Designing a helical minibinder against a Bilophila CGGC domain

A surface made largely of loops rich in glycine and proline offers a binder few large side chains to grip. Such a site, on the CGGC domain-containing protein from Bilophila, posed the problem of matching nonpolar patches, polar backbone and nearby lysines all at once. All structures and binding outcomes described here were predicted by a model rather than measured.

Target sequence: MKVGIIRCQQTEDLCPGTGDFAAVEKKSGAFETLGDCTIVGFVSCGGCPGSKAIARAQALMDRGAQAIALATCITKGNPSGFPCPNRDSILQALRKKCKEVSVLEYTH

Starting binder, 86 residues: GEEEDREIYGEIFKAQLKFVKELIEFLPDRERRARRLLREVYEILRRAIERDEADERVADEVSELMQEVFRLLAGTGFMQRWAAAQ

Modelled complex:
């Protein structure tokens, strides 16, 4: 399964994505039940308010992503200490615009 | 289509507007620069929502201002204190 990952732009100095890549490699977290996965893209949300994440998810789908995952930095607030305040609105928008792919609410 | 996109961006902007308002109310008076930037973001979002003009150009402007706000507040513990108070 080809997976595109969207991460928080504000925390990229704190987290270079190694946890997300490890979760895919180890088939852990959100990837535990998805079979073999390949990361086809790893991109930021584009900054607050996070609306650019929708267009970025579409770009990942156009390039073969079969699932879109919001990284744990957005949805659970690791390692920043606070989750993205727009996480629910972004998830809702992804489910409306990206109906043909799985939308994963976290990575690890 | 175009109407669905406008609705989706509008809902995301409304969530951001609520967040910005909460930050302004929680911000210590001494953080004058962060407060000024947040007020600017608030007005940009309010106008875009009111005029049904929530689009990628407005989102880019908001993002640049919010990045500066987070830079000013980095290392202060403010965002962690705000999150804990919610």
């Amino acid at each position: 399964m080809k997976v595109g990952i969207i991460r928080c732009q504000q925390t990229e100095d704190l987290c270079p994505g190694t946890g997300d890549f490890a979760a895919v490699e180890k088939k852990s977290g959100a990837f535990e039940t998805l079979g073999d996965c390949t990361i086809v893209g790893f991109v930021s949300c584009g900054g607050c308010p996070g609306s650019k994440a929708i267009a970025r998810a579409q770009a990942l789908m156009d390039r073969g992503a079969q699932a879109i995952a919001l990284a744990t930095c957005i949805t659970k607030g690791n390692p920043s200490g606070f989750p993205c305040p727009n996480r629910d609105s972004i998830l809702q928008a992804l489910r409306k615009k990206c109906k043909e792919v799985s939308v994963l609410e976290y990575t690890h | 289509g175009e109407e669905e996109d406008r609705e989706i961006y509008g809902e995301i902007f409304k969530a951001q507007l609520k967040f910005v308002k909460e930050l302004i109310e929680f911000l210590p008076d001494r953080e004058r620069r962060a407060r000024r930037l947040l007020r600017e973001v608030y007005e940009i979002l309010r106008r875009a929502i009111e005029r049904d003009e929530a689009d990628e150009r407005v989102a880019d402007e908001v993002s640049e201002l919010m990045q500066e706000v987070f830079r000013l507040l980095a290392g202060t513990g403010f965002m962690q204190r705000w999150a804990a108070a919610q």

In the starting model, binder helices 1 and 3 met around target P49, while helix 4 reached target S80 and F82. Each mutant was compared with the parent sequence, meaning the best design up to that point. Residues below belong to the binder unless marked as the target's.

The substitution F70S replaced a helix 3 phenylalanine that rested against target Q10 and C48. Much weaker binding was computed. The mutant could not be placed reliably on the target, suggesting that serine was too small to supply the ring's packing.

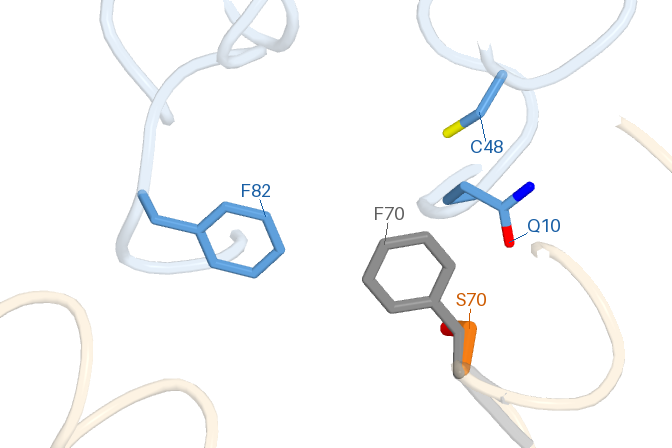
F70S laid onto the parent's pose, with the old side chain gray, the new one orange, and target Q10, C48 and F82 blue. Throughout, dashed lines are the polar contacts of just the one model drawn; the text goes by what most predictions agree on, which may be fewer bonds.

E11D and I12R came together in helix 1, where E11 grazed target S89 and I12 lay against target P49, S51 and S89. This mutant's predicted affinity was lower than the parent's. No dependable complex emerged. A charge in isoleucine's nonpolar niche was a plausible cause, although neither substitution was tested alone.

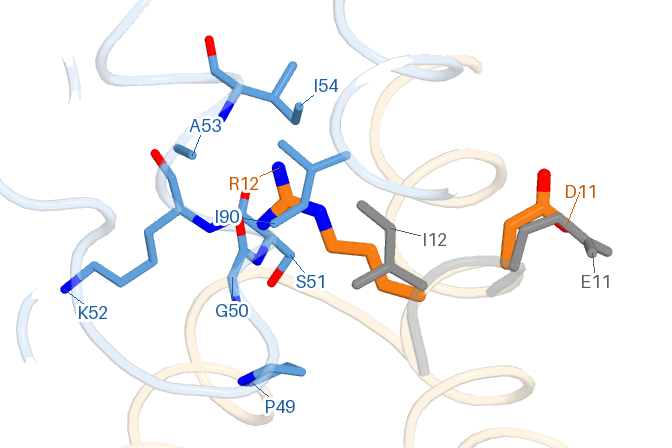
E11D and I12R laid onto the parent's pose, near target P49, S51, I54 and I90.

F19Y added a hydroxyl to a helix 1 ring that touched target P85. The change seemed to do little for predicted binding and was not kept. Tyrosine also met target P85, so one aromatic ring apparently served as well as the other.

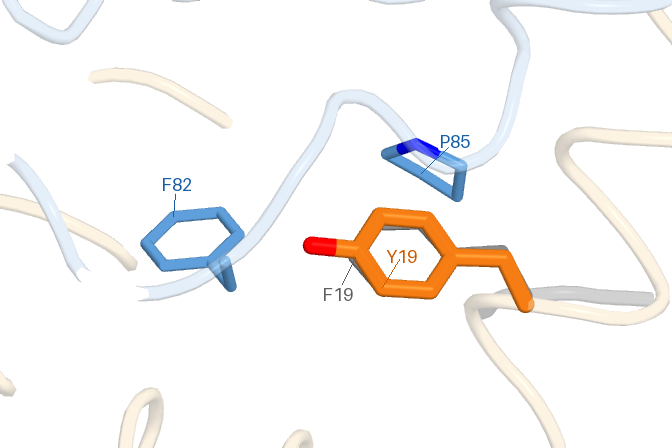
F19Y beside target F82 and P85.

E56Q and A59N altered helix 3, where E56 leaned on target K52 and A59 on target P49. Tighter binding was computed, and both entered the parent sequence. Both positions retained those contacts, while N59 added hydrogen bonds to the backbone of target G50 and S51 and to the target S51 side chain. An amide suits exposed peptide groups, which may explain the gain, but the credit could not be divided between the substitutions.

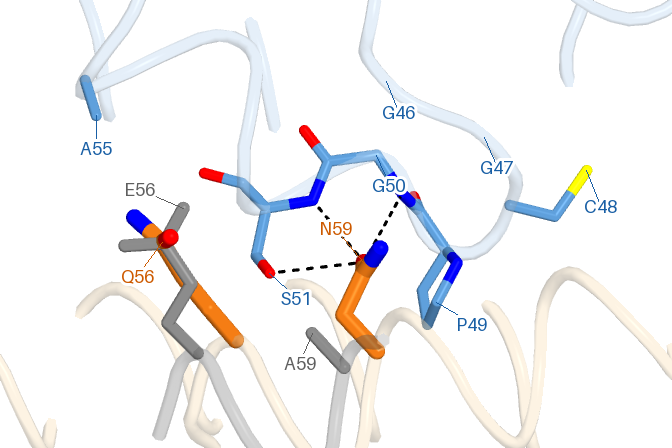
E56Q and A59N beside target G46 through S51.

N59Y exchanged that hydrogen-bonding amide for a large ring. Modelled affinity fell below that of the parent sequence. Tyrosine bonded instead to the backbone of target G46 and G47 and lay along target P49 through K52, while I12, Q56 and S63 each lost some packing. Its bulk probably disturbed the surrounding fit.

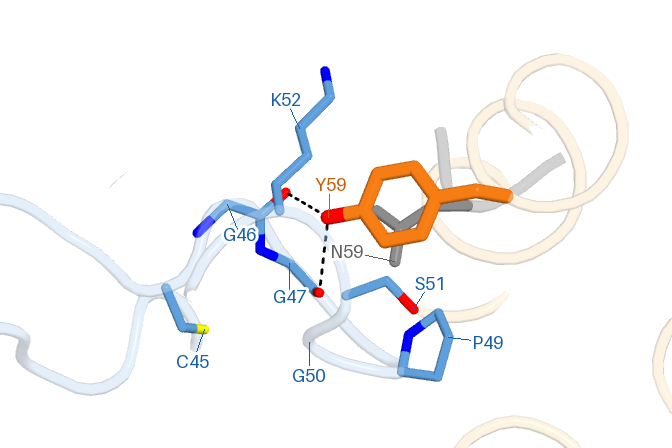
N59Y with target G46, G47 and P49 through K52.

D55E and N59L changed a loop residue with no consistent target contact and the asparagine bonded to target G50 and S51. The pair seemed to hurt predicted binding badly. The model found no reliable placement. Leucine resembles asparagine in size but has no side-chain hydrogen bonds to offer, a likely explanation, although D55E could have contributed.

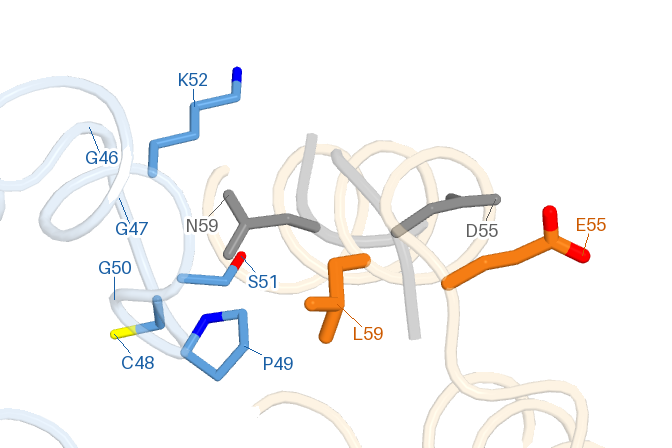
D55E and N59L near target G46 through K52.

M79R replaced a helix 4 methionine lying against target F82. The calculation gave tighter binding, and R79 was carried forward. Arginine preserved the packing and added a hydrogen bond to target Q10, while F19 and F78 also settled against target F82. Its long stem and polar tip probably suited this mixed patch.

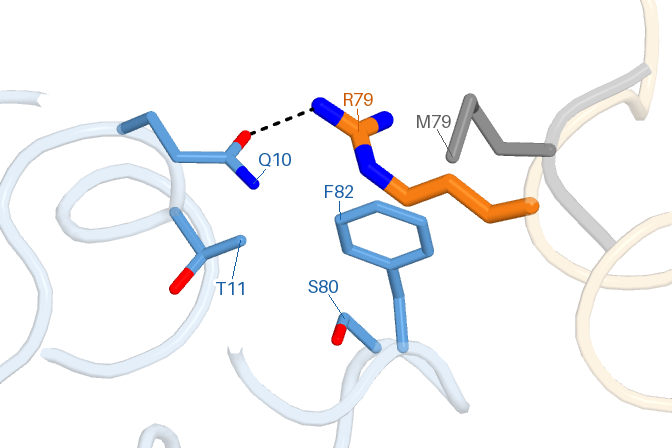
M79R among target Q10, T11, S80 and F82.

F13A removed a helix 1 ring that touched target P49. This mutant's expected affinity was lower. Alanine made no lasting target contact, and the salt bridge from D60 to target K52 disappeared, as did the bond from N59 to the target S51 backbone. The ring seemingly both covered the proline and steadied nearby interactions.

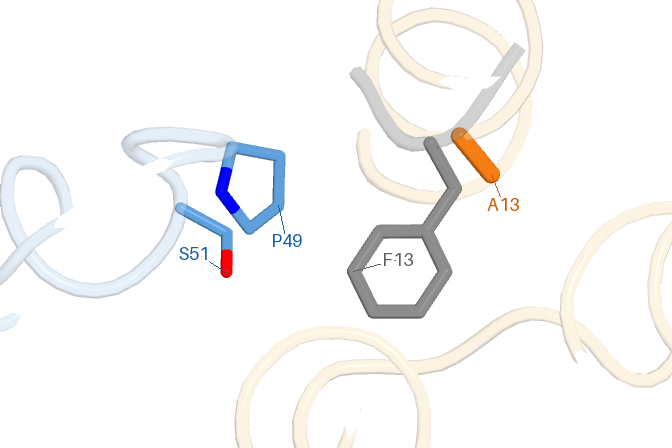
F13A beside target P49 and S51.

A15N enlarged a helix 1 residue that only brushed target N86 and S89. The change seemed neutral in the prediction, so A15 stayed. Asparagine formed hydrogen bonds to target N86 and the backbone of target P85, but these may merely have repaid the cost of shedding water.

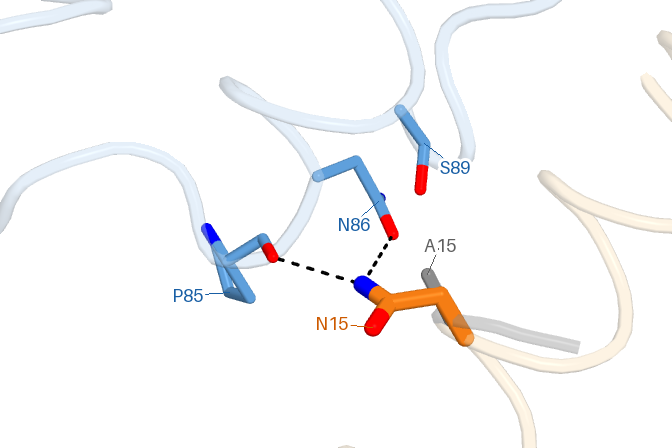
A15N near target P85, N86 and S89.

L17A shortened a helix 1 side chain that had no persistent contact with the target. Computed binding was essentially unaltered, and L17 remained. Alanine likewise stayed out of the interface, which probably explained the tolerance.

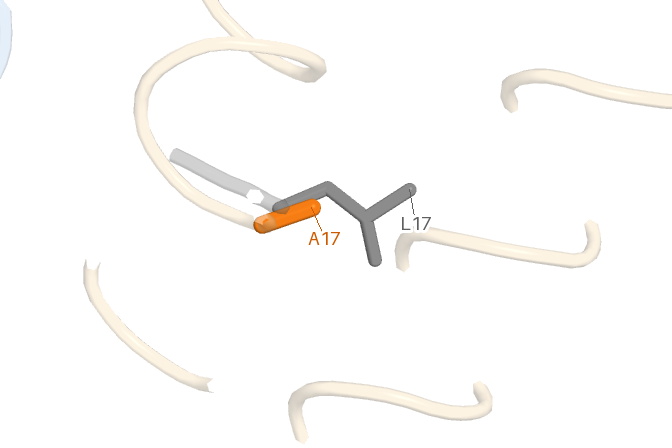
L17A, with no target residue close enough to be drawn.

F19L put a branched side chain in place of the ring that now spanned target F82 and P85. Predicted affinity was far below the parent's. Leucine reached only target P85, and the Q16 backbone hydrogen bond with target N86 and the R79 bond to target Q10 were lost. Being hydrophobic was apparently not enough here.

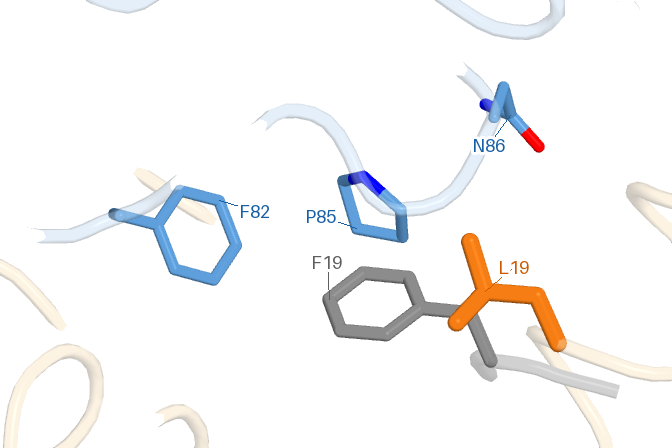
F19L with target F82, P85 and N86.

F70Y added a hydroxyl to the ring then touching target Q10, C48 and F82. The change seemed to help predicted binding, and Y70 joined the parent sequence. Tyrosine lay against target Q10 and F82 without a new hydrogen bond, so the contacts did not explain the improvement.

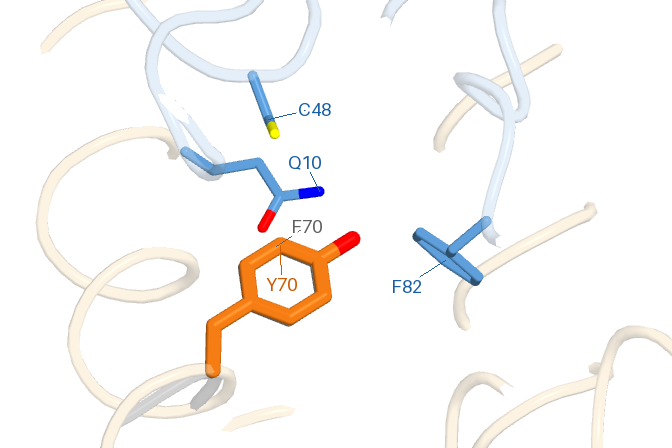
F70Y beside target Q10, C48 and F82.

L45W and R79M enlarged a helix 2 residue that skimmed target P49 and removed the arginine contacting target Q10 and F82. Far weaker binding was computed. No trustworthy bound arrangement was found. Methionine had already fared worse than arginine, and tryptophan may have crowded the binder's helices, but their effects were not separated.

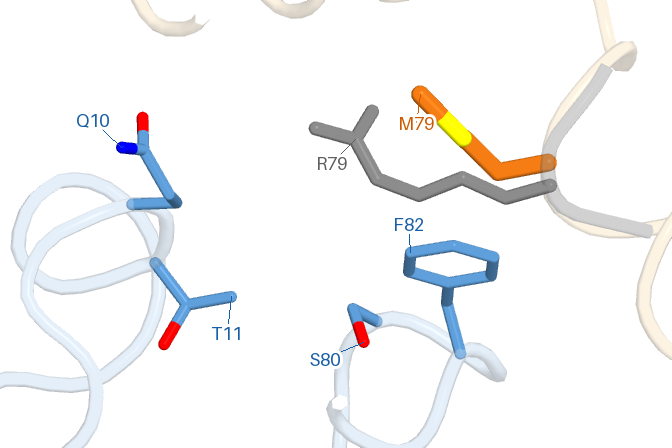
R79M with target Q10, T11, S80 and F82.

F19Q placed a flexible amide where the ring met target F82 and P85. The mutant's modelled affinity was much lower than that of the parent sequence. Like leucine, glutamine held only target P85. Since tyrosine had been tolerated, this position appeared to need a broad aromatic face.

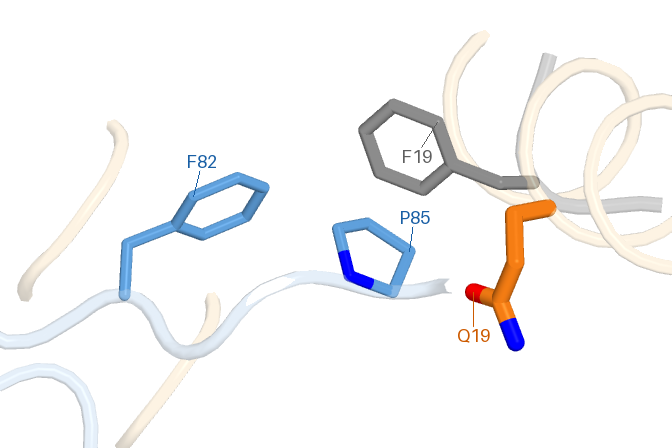
F19Q beside target F82 and P85.

Q56L replaced the helix 3 glutamine resting on target K52. The substitution seemed to strengthen predicted binding and was kept. Leucine touched target S51 as well as target K52, and probably suited the hydrocarbon stem of that lysine. N59 lost its bond to the target S51 side chain but retained those to the backbone.

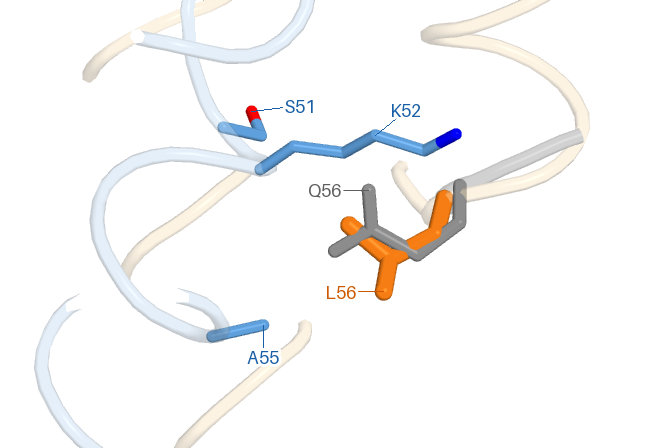
Q56L near target S51, K52 and A55.

Y9S and N59S shortened a helix 1 tyrosine lying on target S51 and I54 and the asparagine bonded to the backbone of target G50 and S51. Weaker binding was computed for the pair. Both serines made only glancing contact, and I12 and L56 lost some packing. Serine probably lacked the reach, though either substitution could have dominated.

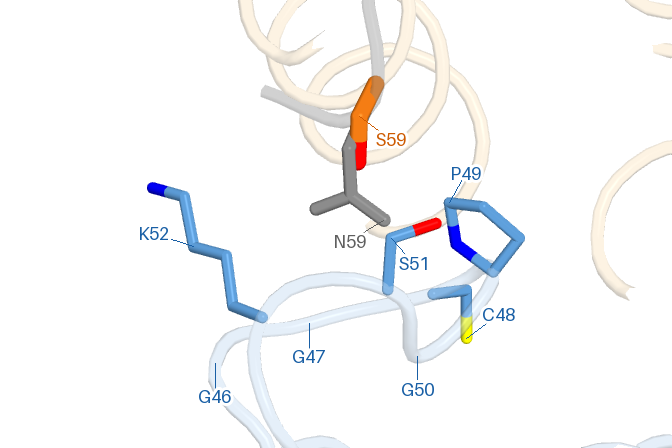
N59S beside target G46 through K52.

R79I put a shorter, nonpolar residue in place of the arginine linking target Q10 and F82. Expected affinity was lower than the parent's. Isoleucine still touched target F82 but could not bond to target Q10, and F78 lost contact with target F82. As with methionine, the missing polar tip was a likely reason.

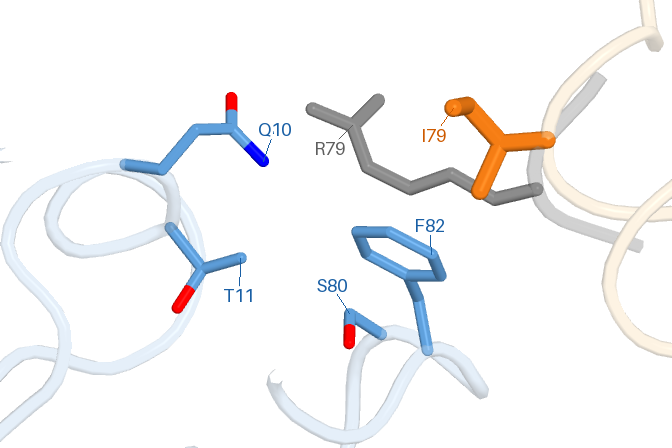
R79I among target Q10, T11, S80 and F82.

The best design overall was the Q56L mutant, which differed from the start by E56L, A59N, F70Y and M79R. Its predicted binding was far better than that of the starting binder, and its interface was modelled with confidence.

Final sequence: GEEEDREIYGEIFKAQLKFVKELIEFLPDRERRARRLLREVYEILRRAIERDEADLRVNDEVSELMQEVYRLLAGTGFRQRWAAAQ

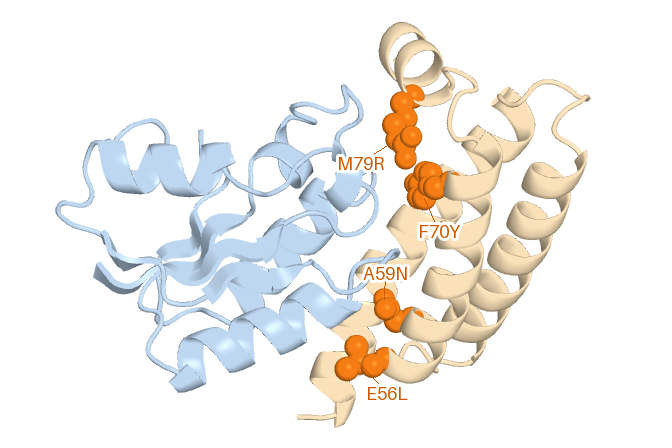
The final complex, with the target pale blue, the binder pale orange and the side chains that differ from the start as orange spheres.

The predictions favored a binder that surrounded target P49 with nonpolar side chains, including I12, F13 and V62, while offering hydrogen bonds to the adjacent backbone. Asparagine appeared to do this best at position 59, with leucine at 56 against target S51 and K52. Around target F82, they favored an aromatic ring at 19, tyrosine at 70 and arginine at 79, the last reaching target Q10. Hydrogen bonds from Q16 to target N86 and from S63 to target C48, and salt bridges from D5 to target K97 and from D60 to target K52, accompanied this packing, although those positions were never varied.

The predictions disfavored giving up the aromatic rings at 13, 19 or 70, placing a bulky ring at 59, or making 79 nonpolar. Less certainly, because the evidence came from paired substitutions, they argued against arginine at 12, serine at 9, tryptophan at 45, and leucine or serine at 59.